# Designing a minibinder against CheW

The target is the bacterial purine-binding chemotaxis protein CheW.

Target sequence: MTVDTITQTAHYLTFKIDEEYFTVNVHSVREILEYSKITKMPDAPPFMRGIINVRGSVIPVIDLRLKFGMEETIPKSSTRIIVMEIAREGKTLVIGSLADSVKEVIEIAPEQIEPPPEMGTRWKKDYILGVGKYQDEFIMLLDIKKLFSIDELTRINQPCTDEDDS

Starting binder: EFVIPLSKEEREEVIKEIEEYVKTNPDVSRVSILRADDYFAVIFYERIDGKLYRVLIFLKLETGKLFGMAEEVPENQ

Predicted structure:
């Protein structure tokens, strides 16, 4: 069921994690920020690097390398924080994601997208909408709504509350 | 949404115009500007006729491809 959600031509922000190209729909993108100091949070999920303050709003920052089972991001001058909106259960959640670099905005039509082949045994298919091509490279279209479980989203988006309150 | 190819001269002019627009327009807020070696990206929010819009502008410097979009968003986002 994971590959039938793309029905319209749309524009996507393209970015890199390690040597792989990934995209997200531009309508999900709230901001693109230079890497800046991230405040560590105790008891955060392993893939969460911490929080940042953007104009008074606290935004959790996720390391997609860690989510994908890679070593954590080592920031460089090209490292960006992509701030995205995730619609889940009638709420809009805001999450920053580390990317090794941002590349460009491209247009992708549904017929340019193939079902994800076996790209590697460690990737979970349910958050990959499909695979396309960009400059002779494969690009993976992410479903940001499926990247995180409901429990993970709950933990990520409670930076202002005690997570141990029972 | 739009895509416009820009000449090298037009790219620098557009960058300056965008920066001046967001700096001087009182209806614009939450400005995020990135200048990188290979792109120029701007996201800001603008109030037009009582509605709030998120605007994204992305210019690929090597090609001059200018992407732009505006999307109405709820208040408090």
């Amino acid at each position: 069921m994971t590959v039938d959600t793309i029905t319209q031509t749309a524009h996507y922000l393209t970015f890199k994690i390690d040597e792989e190209y990934f995209t997200v729909n531009v309508h999900s993108v709230r901001e693109i920020l230079e890497y800046s100091k991230i405040t560590k949070m105790p008891d955060a999920p392993p893939f969460m690097r911490g929080i940042i303050n953007v104009r008074g709003s606290v935004i959790p920052v996720i390391d997609l390398r860690l989510k994908f089972g890679m070593e954590e991001t080592i920031p460089k001058s090209s490292t960006r924080i992509i701030v995205m909106e995730i619609a889940r259960e009638g709420k809009t959640l805001v999450i920053g994601s580390l990317a090794d670099s941002v590349k460009e905005v491209i247009e992708i039509a549904p017929e340019q997208i193939e079902p994800p082949p076996e790209m590697g045994t460690r990737w979970k298919k349910d958050y990959i909408l499909g695979v396309g091509k960009y400059q002779d490279e494969f690009i993976m279209l992410l479903d940001i709504k499926k990247l995180f479980s409901i429990d993970e989203l709950t933990r990520i988006n409670q930076p202002c509350t005690d997570e141990d309150d029972s | 949404e739009f895509v416009i190819p820009l000449s090298k001269e037009e790219r620098e002019e557009v960058i300056k115009e965008i920066e001046e627009y967001v700096k001087t327009n009182p209806d614009v807020s939450r400005v995020s500007i990135l200048r990188a070696d290979d792109y120029f990206a701007v996201i800001f929010y603008e109030r037009i006729d009582g509605k709030l819009y998120r605007v994204l502008i992305f210019l690929k410097l090597e090609t001059g491809k200018l992407f732009g979009m505006a999307e109405e968003v709820p208040e408090n986002q």

Every structure and binding change here is computed by a model, not measured.

## 1. K60R

Binder K60 hydrogen-bonds to the backbone of target K103. Does K60R weaken or strengthen the association?

Prediction: It weakens it. R60 packs on target E104 and forms a salt bridge with it, but gives up the backbone bond, which may be worth more than an exposed charge pair.

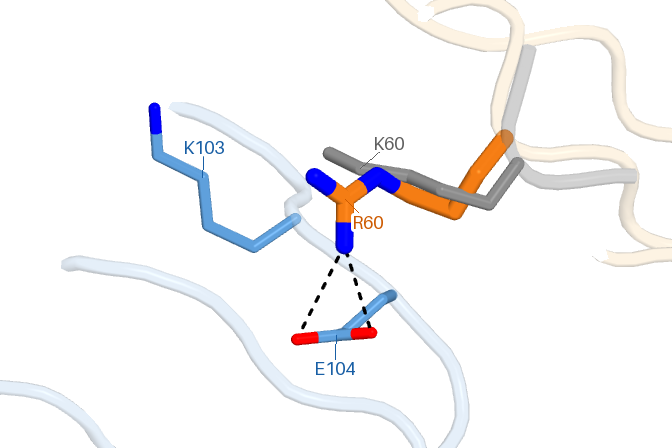
K60R beside target K103 and E104, with the old side chain gray, the new one orange and target residues blue. Throughout, dashed lines are the polar contacts of just the one model drawn; the text follows the consensus of the predictions, so the two can differ.

## 2. D38E, R54V

Binder D38 grazes target V102 and K103. Binder R54 bonds to the backbone of target H27 and V29 and pairs with E85, despite the target's like-charged R30 nearby. Would ordering D38E with R54V give us a better binder?

Prediction: No, a worse one. E38 gains a salt bridge to target K103, but V54 only brushes target R30. Losing arginine's polar network probably outweighs the gain.

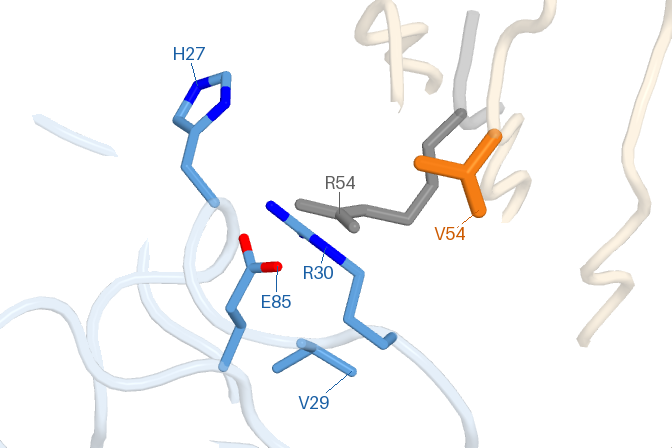
R54V with target H27, V29, R30 and E85.

## 3. I43V, M69E

Binder I43 rests on target R30, E31 and I32, and binder M69 on target V26 and H27. True or false: the I43V, M69E mutant and the current lead bind about equally?

Prediction: False; the mutant binds worse. E69 hydrogen-bonds to target H27, but the shorter V43 and charged E69 let go of target I32 and V26. Either loss of hydrophobic contact could be responsible.

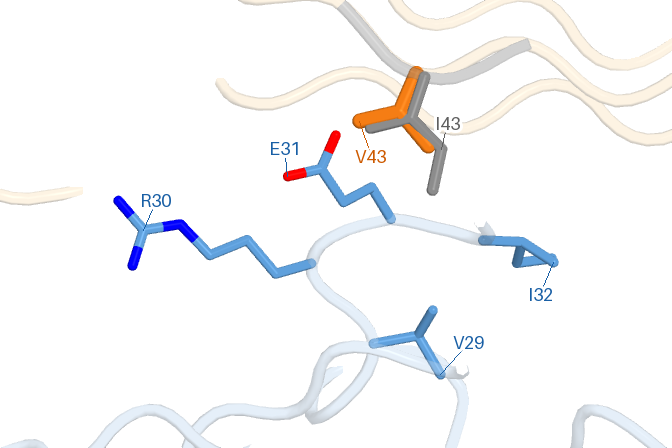
I43V with target V29, R30, E31 and I32.

## 4. L34F, Y45W, R54S

Binder L34 lies against target I32, L33 and E34, binder Y45 skims target R30, and binder R54 holds its polar network. Is the L34F, Y45W, R54S mutant a stronger binder?

Prediction: No, far weaker. The model finds no reliable placement, so there are no contacts to read. Added bulk and the missing arginine are both suspects.

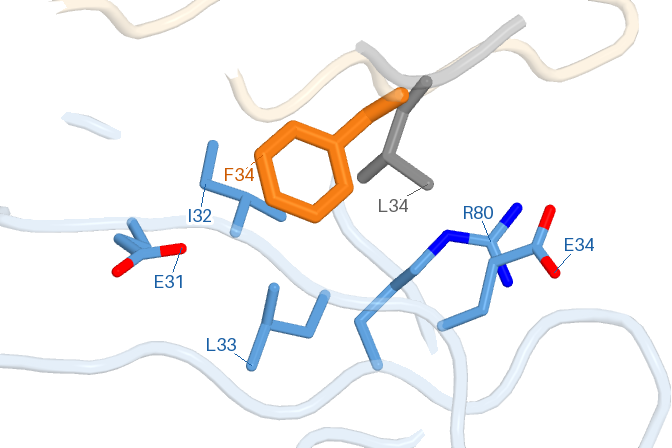
L34F, laid onto the earlier design's pose, with target E31, I32, L33, E34 and R80.

## 5. E71K

Binder E71 touches and hydrogen-bonds to target H27. Does E71K weaken or strengthen binding?

Prediction: Neither. K71 bonds to the backbone of target H27 and pairs with E85, while binder S32, L34 and I43 each lose a contact. Gains and losses may cancel.

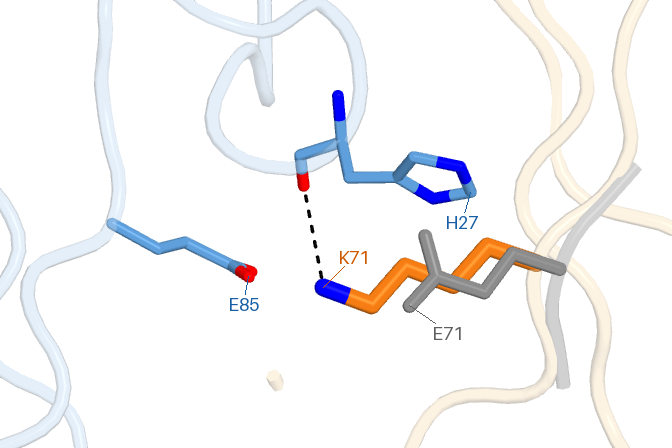
E71K with target H27 and E85.

## 6. L56F

Binder L56 only just reaches target V29. Would L56F be a better binder to order?

Prediction: No, an equivalent one. F56 nestles against target V26, V29 and I32. The ring fits, yet the contacts do not explain why it brings no benefit.

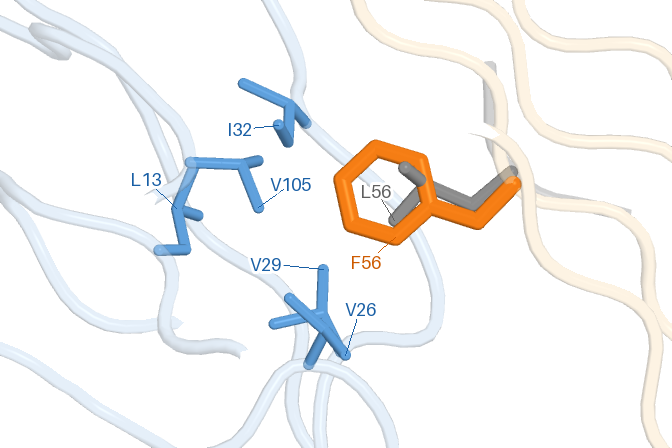
L56F with target L13, V26, V29, I32 and V105.

## 7. I43V, R54Y, F58I

Binder I43 covers target R30 to I32, R54 bonds to the target backbone and E85, and F58 spans target L13 and V102 to V105. Is it true that I43V, R54Y and F58I together leave binding about equal?

Prediction: False; binding is far worse, with no trustworthy pose. Shrinking two hydrophobic side chains while removing the arginine plausibly takes away too much support.

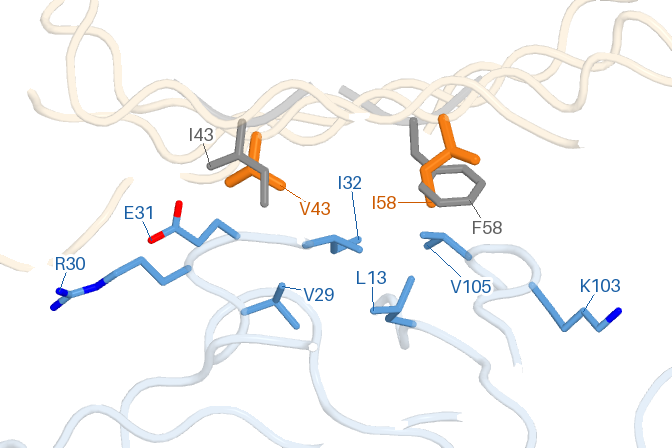
F58I and I43V with target L13, V29 to I32, K103 and V105.

## 8. L34V

Binder L34 contacts target I32, L33 and E34. Is L34V a stronger binder?

Prediction: No, it binds about as well. V34 keeps target I32 and picks up R80, suggesting that leucine's other contacts are replaceable.

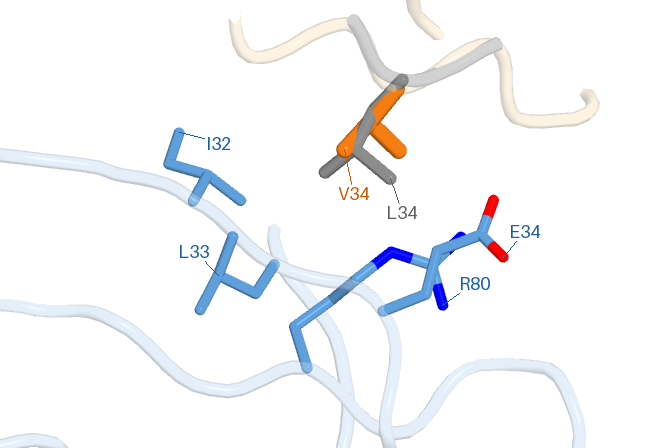
L34V with target I32, L33, E34 and R80.

## 9. R30W, I43F, Q77N

Binder R30 leans on target R55, near the target's own R30. Binder I43 covers target R30 to I32, and binder Q77's backbone bonds to target R30. Do R30W, I43F and Q77N weaken or strengthen the association?

Prediction: They do neither. W30 and F43 keep their predecessors' packing partners, while N77 has no lasting contact. Relief of charge repulsion may be offset by losses here and at binder S32, L34 and F58.

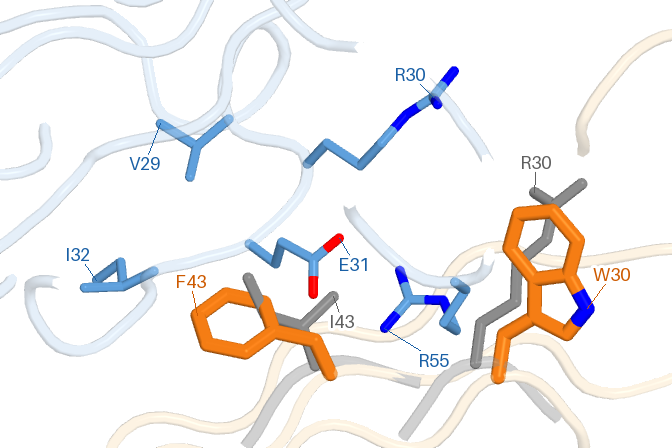
I43F and R30W with target V29 to I32 and R55.

## 10. E1L, V31S, M69N

Binder E1 hydrogen-bonds to target H11 and H27, V31 grazes target R55, and M69 covers target V26 and H27. Would ordering E1L, V31S and M69N together improve on the current lead?

Prediction: No, this binder is worse. L1 touches target H11 without bonding, S31 remains marginal, and N69 hardly reaches target H27. As with M69E, a polar replacement abandons target V26, though the mutations' shares cannot be separated.

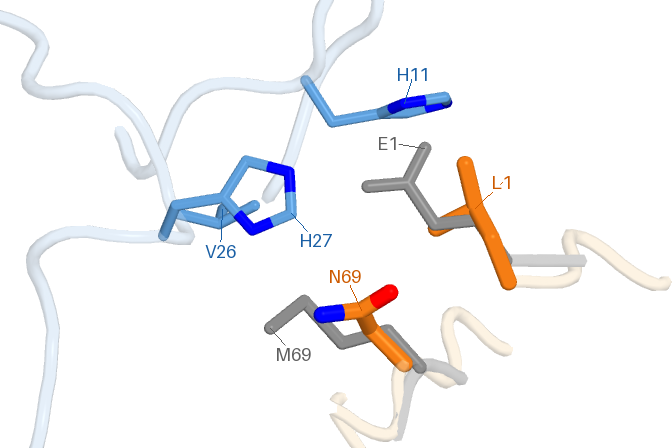
E1L and M69N with target H11, V26 and H27.

## 11. R30E, S32A

Binder R30 sits among target arginines R30 and R55, and binder S32 bonds to the backbone of target I32. True or false: R30E with S32A binds about like the current lead?

Prediction: False; it binds far worse. E30 forms a salt bridge with target R55, but A32 only skims target E31 and R55. Other mutants lose that backbone bond harmlessly, so any blame on S32A may reflect losing the hydroxyl altogether.

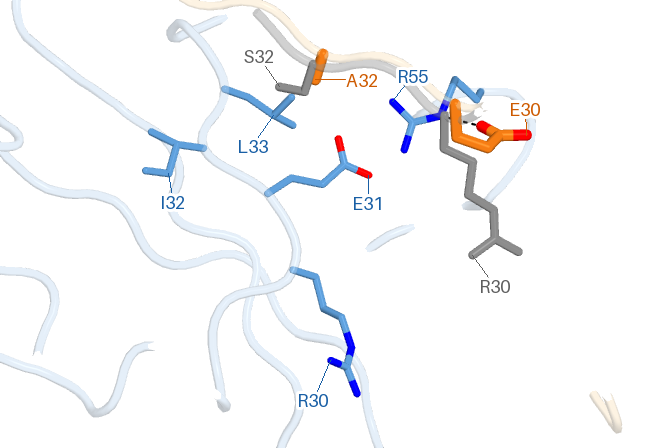
R30E and S32A with target R30 to L33 and R55.

## 12. I43F, D49N, L56H

Binder I43 covers target R30 to I32, D49 has no steady partner, and L56 brushes target V29. Is the I43F, D49N, L56H mutant a stronger binder?

Prediction: Yes, stronger, and it becomes the current lead. F43 lies on target E31 and I32, H56 touches target V29 and bonds to its backbone, and N49 stays unengaged. Binder S32 switches its bond to target E31. The new hydrogen bonds may help, but no mutation can claim sole credit.

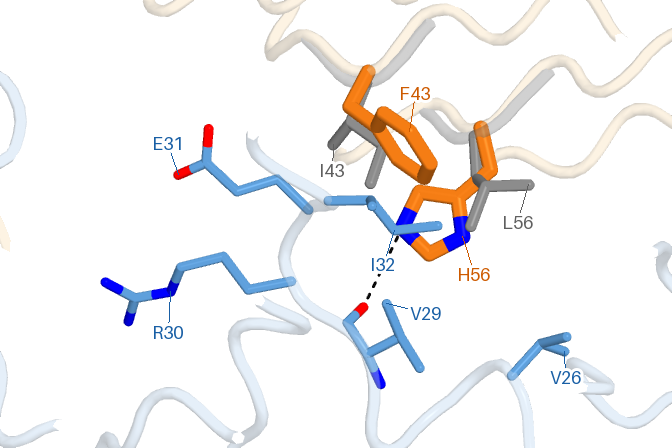
I43F and L56H with target V26 and V29 to I32.

## 13. L34Y

Binder L34 now touches target I32 and E34. Does L34Y weaken or strengthen binding?

Prediction: It weakens it greatly, leaving no dependable pose. With valine tolerated and phenylalanine part of another collapse, this site seems too tight for an aromatic ring.

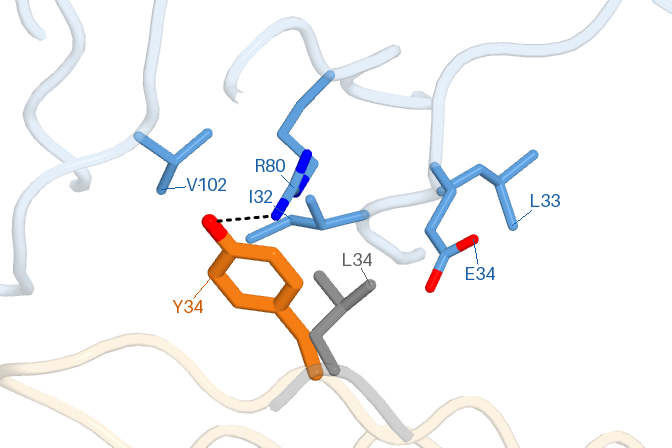
L34Y with target I32, L33, E34, R80 and V102.

## 14. F58S, K65M

Binder F58 spans target L13 and V102 to V105, while K65 pairs with target E104 and bonds to V105's backbone. Would F58S with K65M be a better order?

Prediction: No, a far worse one, which the model cannot place with confidence. Serine cannot cover a broad hydrophobic patch, nor methionine replace lysine's polar bonds; either could matter.

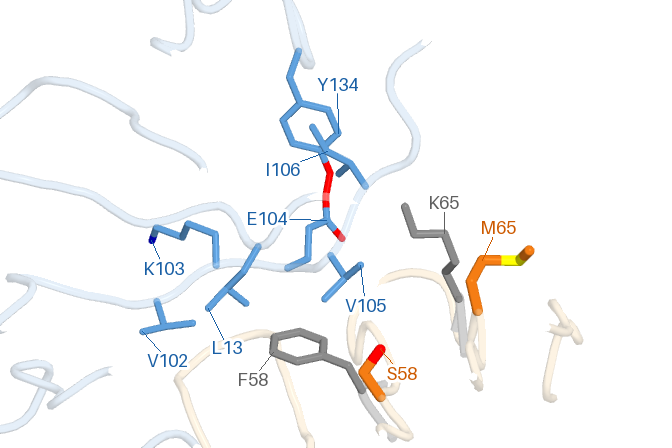
F58S and K65M with target L13, V102 to I106 and Y134.

## 15. R54Y, E71H

Binder R54 bonds to target H27's backbone and pairs with E85; binder E71 also bonds to that histidine. True or false: R54Y with E71H leaves binding about equal?

Prediction: False; it is far worse. Y54 engages target R30, H71 merely rests on target H27, and binder K65 loses its salt bridge. Every R54 replacement so far removes the charge facing target E85, a plausible cause, though never tested alone.

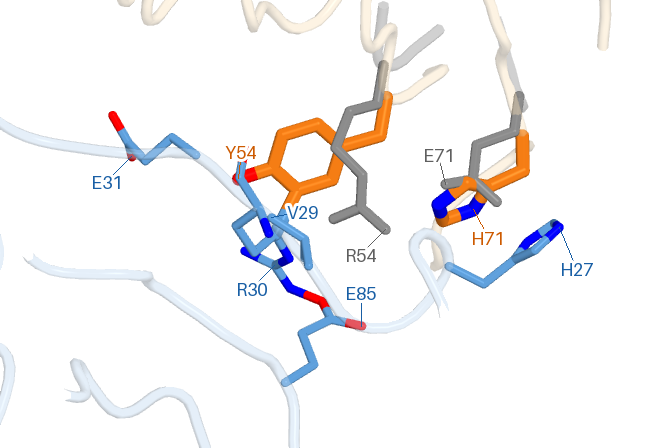
R54Y and E71H with target H27, V29, R30, E31 and E85.

## 16. F67L

Binder F67 sits against target H11, V26 and V105. Is F67L a stronger binder?

Prediction: No, it is weaker. L67 keeps target H11 and V105 but misses V26, and binder H56 and F58 also shed packing. The larger ring probably fills this surface better.

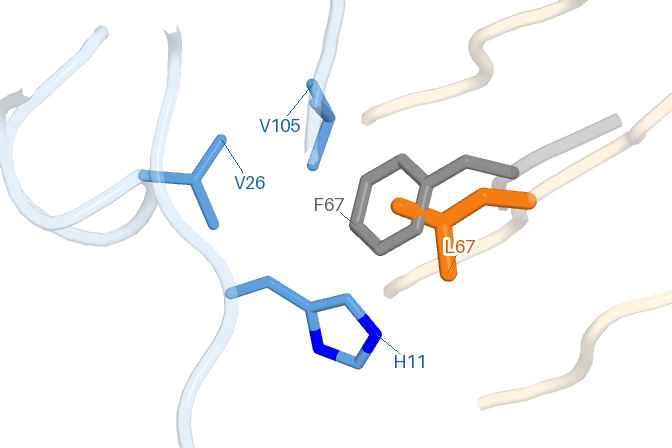
F67L with target H11, V26 and V105.

## 17. E1Q

Binder E1 hydrogen-bonds to target H11 and H27. Does E1Q weaken or strengthen the association?

Prediction: It strengthens it, and the mutant becomes the current lead. Q1 keeps only the bond to target H11, so the contacts do not explain the gain. Perhaps a neutral group that still hydrogen-bonds suits an acidic target.

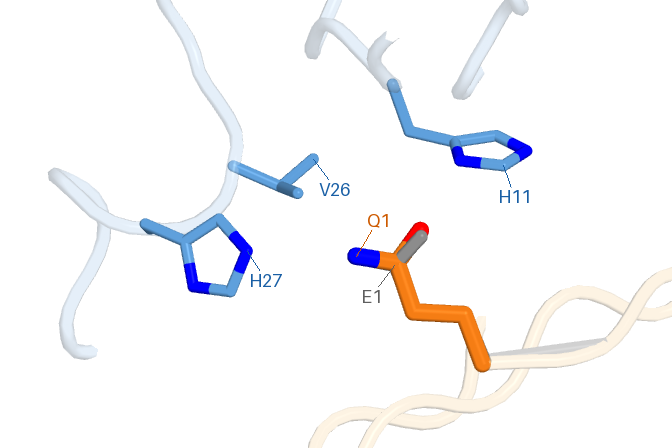
E1Q with target H11, V26 and H27.

## 18. L34D, H56L

Binder L34 touches target I32 and E34, and binder H56 bonds to target V29's backbone. Would ordering L34D with H56L give us a better binder?

Prediction: Yes, a better one, and both mutations are kept. D34 retains target I32 and forms a salt bridge with R80, despite the like-charged E34 nearby. The restored L56 meets target V26, and binder F43 extends onto target V29 and R30. The salt bridge is a likely contributor, although it is not isolated, and H56's bond proves dispensable here.

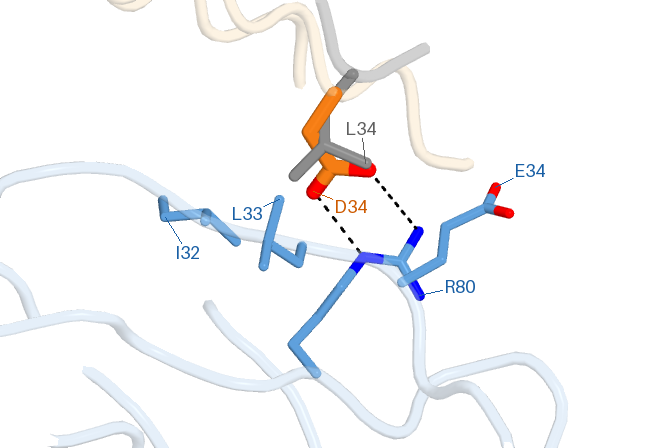
L34D with target I32, L33, E34 and R80.

## What CheW asks of a binder

The best design is mutant 18, which carries E1Q, L34D, I43F and D49N and is predicted to bind far better than the starting binder.

Final binder: QFVIPLSKEEREEVIKEIEEYVKTNPDVSRVSIDRADDYFAVFFYERINGKLYRVLIFLKLETGKLFGMAEEVPENQ

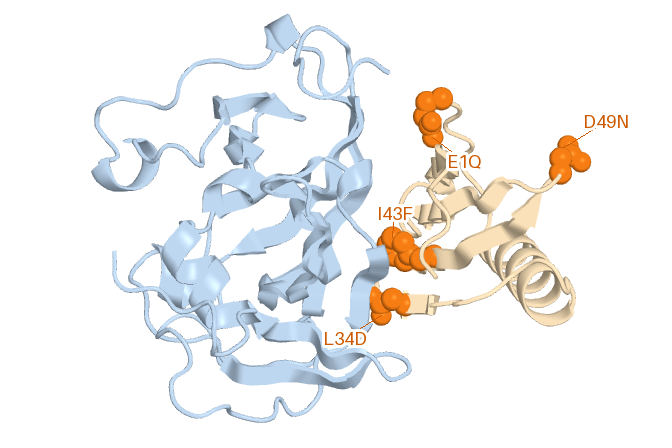
The final complex, with the target pale blue, the binder pale orange and side chains that differ from the start as orange spheres.

The predictions favor large hydrophobic side chains across the binder's strands: F43 over target V29 to I32, F58 over target L13, V102 and V105, F67 over target H11 and V105, and M69 over target V26 and H27. Binder position 56 accepts leucine, phenylalanine or histidine.

Around this core, they favor well-placed polar groups: binder D34 and Y39 facing target R80, R54 facing target E85, S32 bonding to target E31, and K60 and K65 reaching the target backbone. Glutamine is preferred to glutamate at binder position 1.

They disfavor an aromatic ring at binder position 34, arginine at 60 and leucine at 67. From combined mutations only, they also caution against shrinking 43 or 58, making 69 polar, or removing S32 or R54. A new salt bridge is no guarantee of better predicted binding, so always ask what the old side chain was doing.